The binder covers a broad, mostly helical surface of its target, a BetI-type transcriptional repressor C-terminal domain-containing protein from Actinomycetes. Much of that surface is hydrophobic, with acidic side chains scattered along it.

Target sequence: MLPLRPDARATSRMNAAYVLEAMHDPTLQRQVGIGLREGRAMVGRLIRQALEDGHMPADRDPDIETDLILALTGFATLIELDVVEPQAALAAIDQHLDRLFRPAA

Starting binder sequence: EKPPSKARRVIRLFLKAFLEIQSLFPSLFPDIRKRIRERKKRGEKKEDAKKEFKRILFNAFVNFFNTIFDIFEEALKR

Backbone model:
Amino acid sequence: MLPLRPDARATSRMNAAYVLEAMHDPTLQRQVGIGLREGRAMVGRLIRQALEDGHMPADRDPDIETDLILALTGFATLIELDVVEPQAALAAIDQHLDRLFRPAA
Amino acid sequence: EKPPSKARRVIRLFLKAFLEIQSLFPSLFPDIRKRIRERKKRGEKKEDAKKEFKRILFNAFVNFFNTIFDIFEEALKR
Repeated sequence: MLPLRPDARATSRMNAAYVLEAMHDPTLQRQVGIGLREGRAMVGRLIRQALEDGHMPADRDPDIETDLILALTGFATLIELDVVEPQAALAAIDQHLDRLFRPAA
Repeated sequence: EKPPSKARRVIRLFLKAFLEIQSLFPSLFPDIRKRIRERKKRGEKKEDAKKEFKRILFNAFVNFFNTIFDIFEEALKR
């Protein structure tokens, strides 16, 4: 696991320029979109399986919950722009996941 | 505490990989702006430098997503 340290954050800010440059290229945007669509499918399968297994409330909409999980990837941009500390992003993610998933029996 | 569900664990790994994408940049997203500037200084055409830039970034993102999905596949085996 890569540590989330101040040194790592400084390196990440330099690399943010490359990510922002990439988001202006339509061909690269399409490739990133393909990867994200595949990620959505994988998260969706995990969400549906957890719902079937009784690991989350039965009244949850699996498509909505999947897309809420995908929205959390946006913390990467906030961390790169130094709006959110990495540890705060992880805490928010963990709190959301704890509220969504019941502990395994 | 009971152990977290498989879904929670794997989804957390997925999200964490995105939070750490920038710290992996030296190996996944090389310093493309510097390389393009050096090619321009050597008199290479601007369009050729843009094509090289796009190709390198495209391959870097392909490698990133392949790495993420390899992690998914391994975690799903467990």

The binder is a 78-residue minibinder with two helices. Every structure and outcome here reflects a computed view of the interface, not a laboratory measurement. Each variant edits the binder and is compared with the current lead, initially the starting design.

## Variant 1

Q: What does glutamine in place of Phe25 do?

A: Predicted binding is reduced, and the edit is dropped. The phenylalanine ring rests against target Asn15, whereas glutamine finds no steady partner. Binder Phe18 also loses target Leu36, so the effect may spread beyond the edited site.

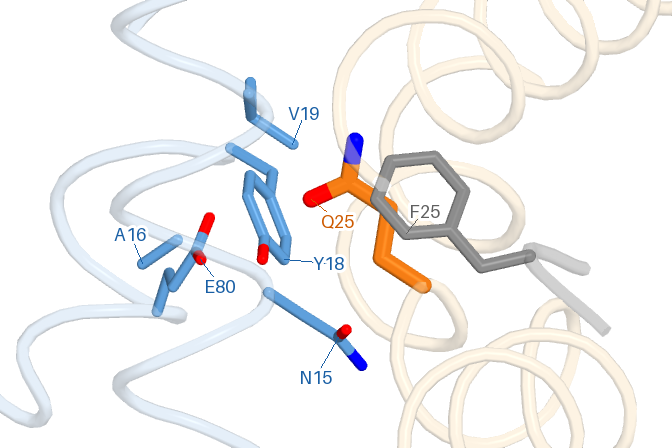
Glutamine in place of Phe25 near target Asn15 and Tyr18, with the old side chain gray, the new one orange and target residues blue. Dashes in these pictures mark polar contacts in a single prediction; the text counts only contacts that most of the models share.

## Variant 2

Q: How about lysine in place of Ala7, tryptophan in place of Phe25 and leucine in place of Ile32?

A: Predicted binding is much weaker, so none is kept. The binder can no longer be placed reliably. Ala7 sits against target Leu46 and Phe101, where a long, charged side chain plausibly fits poorly, but any of the edits could contribute.

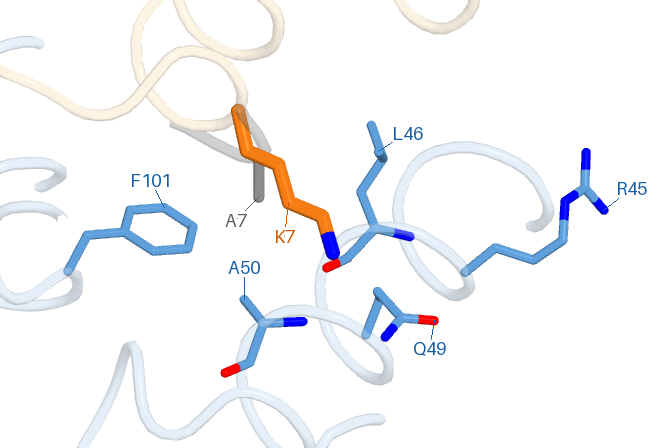
Lysine in place of Ala7, overlaid on the earlier pose near target Leu46 and Phe101.

## Variant 3

Q: What follows from isoleucine in place of Leu76?

A: Predicted binding is essentially unchanged, and leucine stays. On the second helix, leucine grazes target Leu46, while isoleucine rests on target Met42. These similar hydrophobic side chains appear interchangeable here.

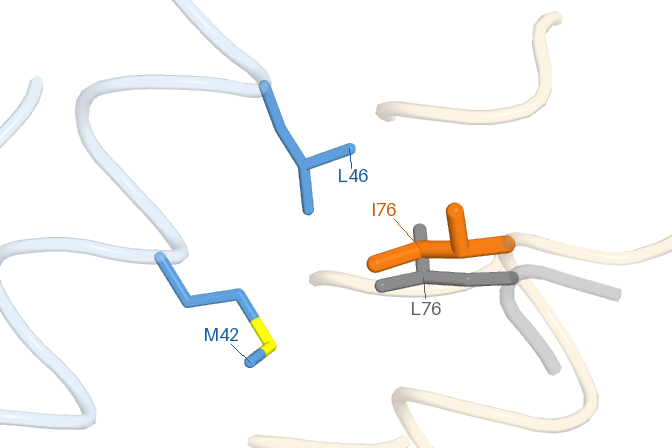
Isoleucine in place of Leu76 beside target Met42 and Leu46.

## Variant 4

Q: What happens with arginine in place of Lys2, glycine in place of Phe18 and glutamate in place of Gln22?

A: The set is expected to hurt greatly and is discarded. No dependable binding arrangement emerges. Glycine removes a ring that meets target Leu36 and Thr73 and may loosen the first helix, while glutamate could repel target Glu80. Neither explanation is tested alone.

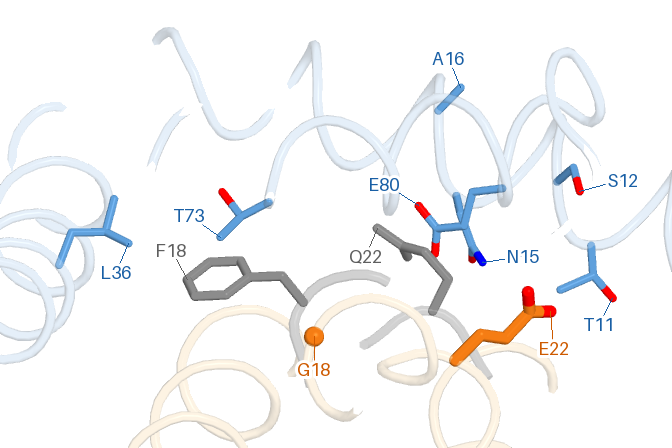
Glutamate in place of Gln22 and glycine in place of Phe18 near target Leu36, Thr73 and Glu80.

## Variant 5

Q: How does leucine in place of Phe72 fare?

A: Predicted binding is improved, and this becomes the current lead. Leucine keeps the second helix's contact with target Met42 but gives up target Leu46. The first helix's contacts shift too: Pro26 gains a backbone hydrogen bond to target Asn15, while binder Leu19 loses some packing. A smaller hydrophobic residue may let the binder settle better.

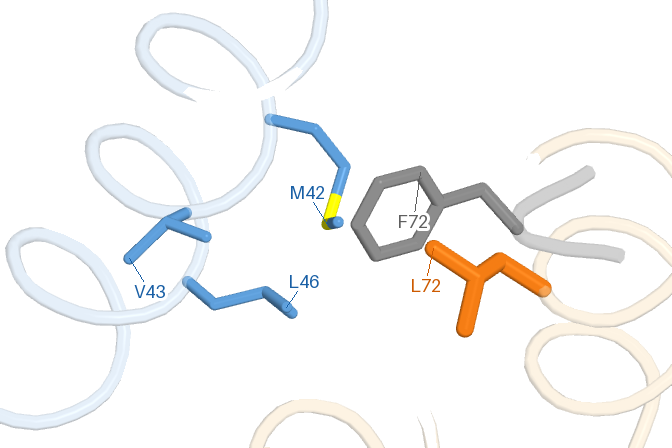
Leucine in place of Phe72 beside target Met42, Val43 and Leu46.

## Variant 6

Q: What comes of asparagine in place of Glu1, lysine in place of Pro30 and phenylalanine in place of Arg33?

A: Predicted binding is stronger, and all three carry forward. Arg33 lies against target Met14 and Tyr18; phenylalanine lies against target Asn15 and Tyr18, plausibly a good aromatic pairing. Binder Lys40 and Lys50 also gain contact with that tyrosine. The other new residues have no steady target contact, though credit cannot be divided.

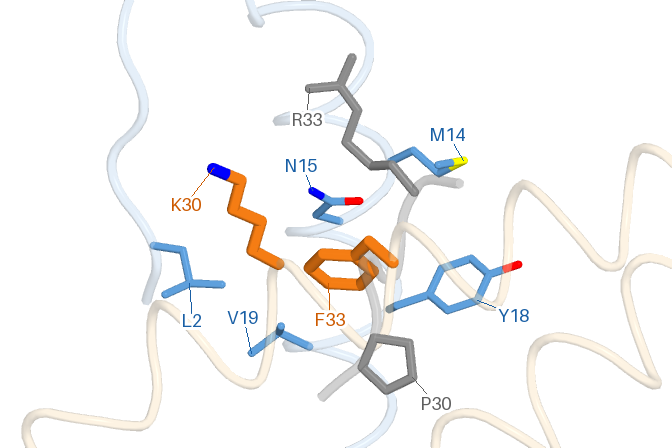
Phenylalanine in place of Arg33 and lysine in place of Pro30 near target Asn15 and Tyr18.

## Variant 7

Q: What about isoleucine in place of Phe18, glutamine in place of Phe65 and arginine in place of Leu72?

A: Predicted binding is sharply reduced, and the current lead stands. The binder's placement becomes uncertain. Phe65 covers target Val32, Gly35 and Leu36, and binder Leu72 meets target Met42, so polar replacements probably suit this oily stretch poorly.

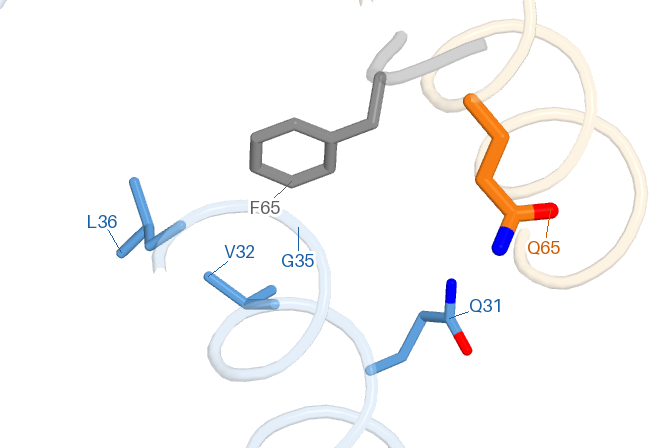
Glutamine in place of Phe65, overlaid on the earlier pose near target Val32, Gly35 and Leu36.

## Variant 8

Q: How do phenylalanine in place of Ile11, methionine in place of Lys40 and leucine in place of Phe58 fare?

A: Together they are expected to hurt badly, and none is retained. Phenylalanine meets the same hydrophobic cluster as Ile11, but binder Ala7 and Val10 lose target Leu46, and binder Phe14 loses target Val43. The larger ring may prop its neighbours away, although the other edits also alter contacts.

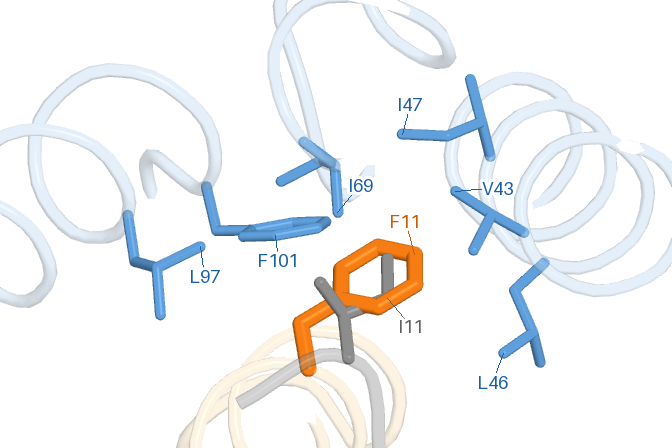
Phenylalanine in place of Ile11 among target Val43, Leu46, Ile47, Ile69 and Phe101.

## Variant 9

Q: What does leucine in place of Lys40 do?

A: It is expected to help and joins the current lead. Lysine's hydrogen bond to target Tyr18 disappears, and leucine only brushes target Met14 and Tyr18. However, binder Phe33 now reaches target Val19, suggesting that better packing nearby outweighs the lost bond.

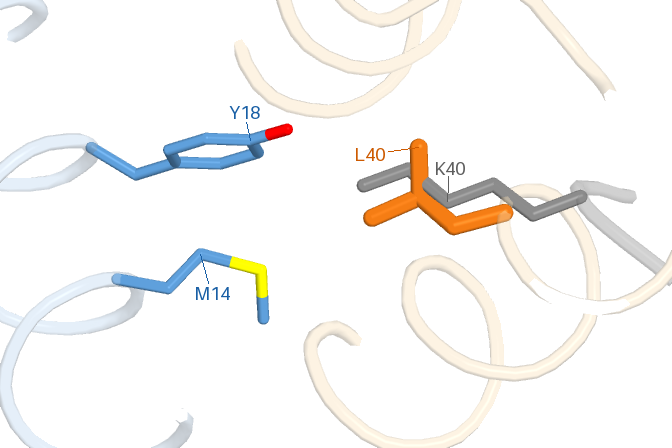
Leucine in place of Lys40 near target Met14 and Tyr18.

## Variant 10

Q: What happens with serine in place of Phe33, valine in place of Lys46 and tyrosine in place of Phe69?

A: Predicted binding is weaker, so the set is dropped. Tyrosine adds hydrogen bonds to the backbone of target Gly35 and Gly39, but serine gives up the ring's packing against target Asn15, Tyr18 and Val19. That loss may dominate, since valine forfeits only a glancing contact.

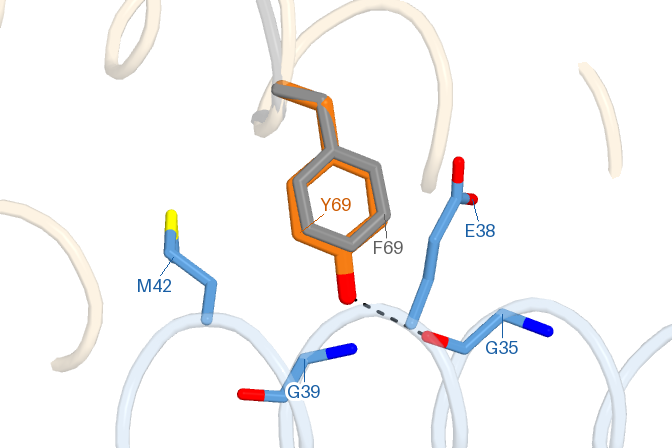
Tyrosine in place of Phe69 beside target Gly35, Glu38 and Gly39.

## Variant 11

Q: How about leucine in place of Pro26?

A: Predicted binding is greatly reduced, and proline stays. Leucine keeps target Glu80 and adds target Val19, but binder Phe33 loses target Asn15 and Val19, and binder Ile36 loses target Tyr18. Proline may shape the first helix so that those residues reach the surface.

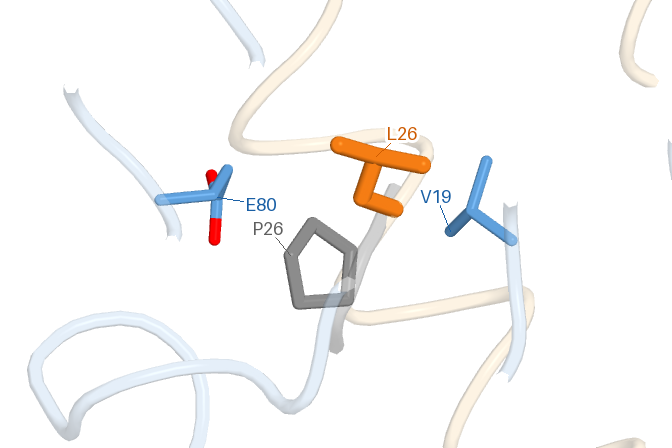
Leucine in place of Pro26 near target Val19 and Glu80, with the old binder overlaid on the new pose.

## Variant 12

Q: What follows from leucine in place of Phe53, glutamate in place of Phe58 and glutamine in place of Leu76?

A: These edits are expected to hurt and are left behind. Phe58's packing against target Thr27, Leu28 and Gln31 gives way to a negative charge near target Asp25, a likely repulsion. Position 53 also loses target Ala22 and position 76 loses target Met42, so the cost may be shared.

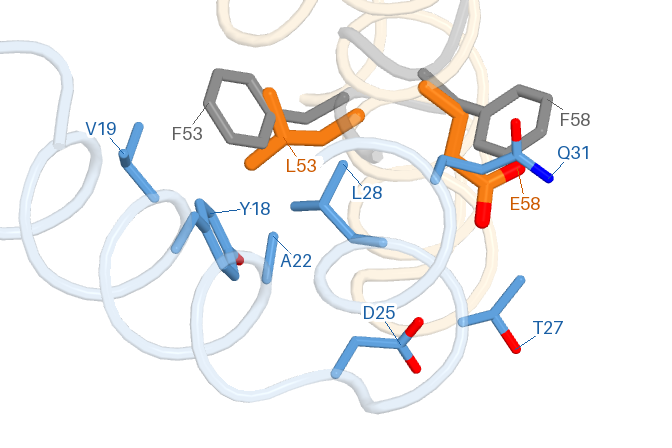
Glutamate in place of Phe58 and leucine in place of Phe53 near target Ala22, Asp25 and Leu28.

## Variant 13

Q: What comes of glutamate in place of Arg12, methionine in place of Leu15 and isoleucine in place of Phe61?

A: Predicted binding is far weaker, and the current lead holds. Arg12's salt bridge to target Asp94 becomes a meeting of like charges. This is a plausible cause, though methionine also loses target Ile69 and isoleucine loses target Leu28, each finding another partner.

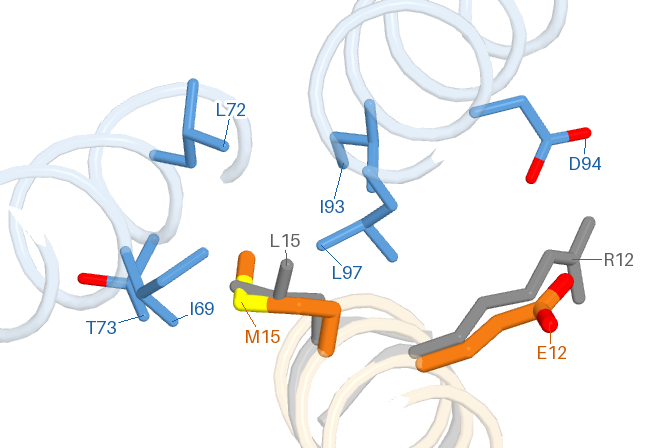
Methionine in place of Leu15 and glutamate in place of Arg12 near target Ile69, Ile93 and Asp94.

## Variant 14

Q: How does leucine in place of Gln22 fare?

A: Predicted binding is about the same, so glutamine remains. Both side chains lean on target Ala76, suggesting that glutamine's polar tip is dispensable.

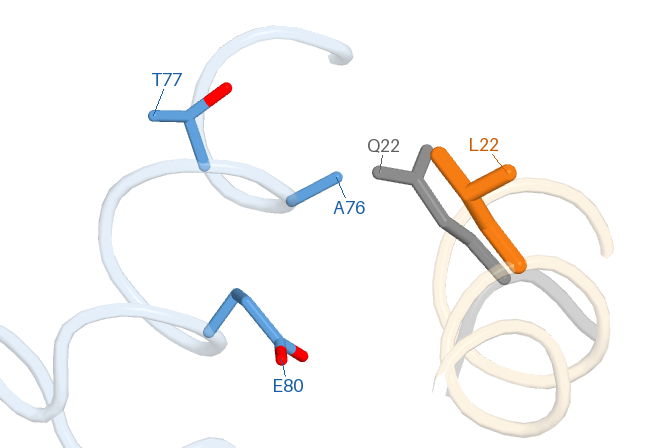
Leucine in place of Gln22 beside target Ala76, Thr77 and Glu80.

## Variant 15

Q: What about threonine in place of Ser5, isoleucine in place of Pro26 and glutamate in place of Leu72?

A: Predicted binding is much reduced, and none carries forward. Threonine preserves the loop's contact with target His55. Replacing proline again coincides with lost packing by binder Phe33 and Ile36, while glutamate sets a charge against hydrophobic target Met42. Either could matter.

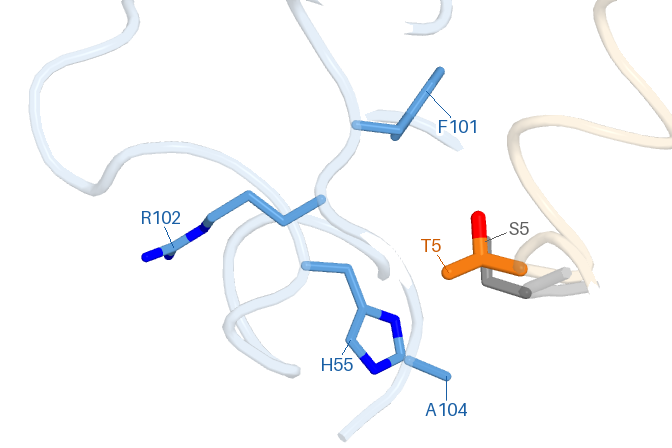
Threonine in place of Ser5 near target His55 and Phe101.

## Variant 16

Q: What does arginine in place of Lys50 do?

A: It leaves predicted binding roughly unchanged and is not adopted. Both long, positive side chains lie along target Tyr18 and form a salt bridge with target Glu21, apparently doing the same job.

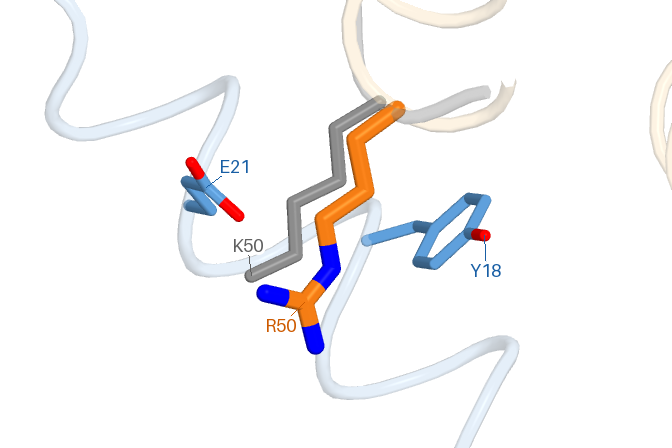
Arginine in place of Lys50 beside target Tyr18 and Glu21.

## Variant 17

Q: What happens with tryptophan in place of Lys50?

A: The edit is expected neither to help nor to hurt, and lysine stays. Tryptophan keeps the packing on target Tyr18 and Glu21 and adds target Ala22, but the salt bridges from binder positions 50 and 54 to that glutamate vanish. Added packing may offset the lost attraction.

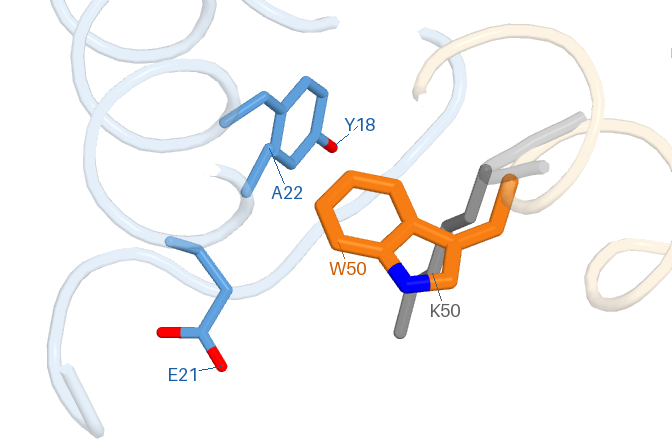
Tryptophan in place of Lys50 beside target Tyr18, Glu21 and Ala22.

## Variant 18

Q: How about lysine in place of Pro3?

A: Predicted binding is effectively unchanged, so proline is retained. Neither residue makes steady contact from this loop, which probably explains the tolerance.

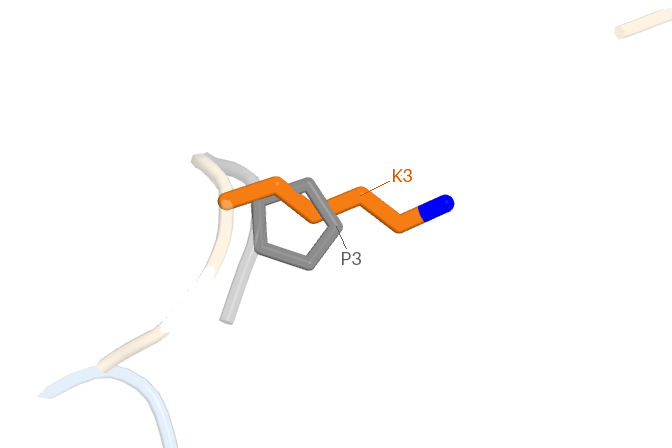
Lysine in place of Pro3, with no target residue close enough to show.

## What this target wants

The best design is variant 9, with predicted binding far stronger than at the start and a confidently modelled interface. It carries asparagine in place of Glu1, lysine in place of Pro30, phenylalanine in place of Arg33, and leucine in place of both Lys40 and Phe72.

Final binder sequence: NKPPSKARRVIRLFLKAFLEIQSLFPSLFKDIFKRIRERLKRGEKKEDAKKEFKRILFNAFVNFFNTIFDILEEALKR

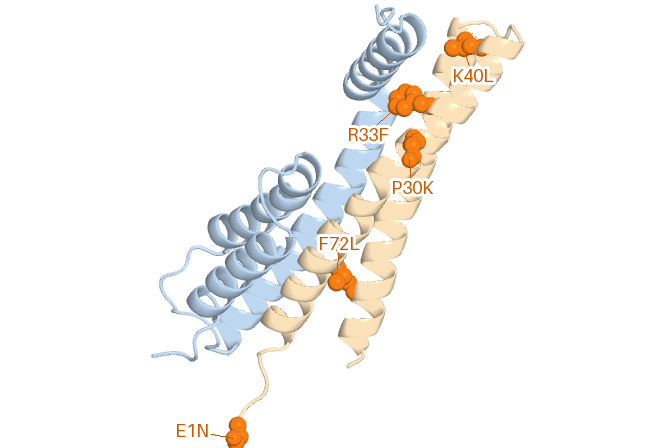
The final complex, with the target pale blue, the binder pale orange and side chains that differ from the start as orange spheres.

The predictions favor a long hydrophobic face across both binder helices. Ile11, Phe14, Leu15, Phe18 and Leu19 carry the first helix's interface, with Phe33 covering the patch around target Tyr18. Binder Phe53, Phe58, Phe61, Phe65 and Phe69 carry the second. Positive side chains complement the acids: binder Arg8 and Arg12 pair with target Asp94, and binder Lys54 with target Glu21 and Asp25.

Single edits to the binder favor phenylalanine over glutamine at 25, proline over leucine at 26, and leucine over the original residues at 40 and 72. Positions 3, 22, 50 and 76 tolerate the replacements tried singly.

Combined edits argue, less certainly, against bulk at binder positions 7 and 11, stripping the rings from 18 and 33, polar or charged residues at 65 and 72, and negative charges facing target Asp25, Glu80 or Asp94. Overall, the predictions favor side chains that fit their own site while leaving their neighbours' packing intact.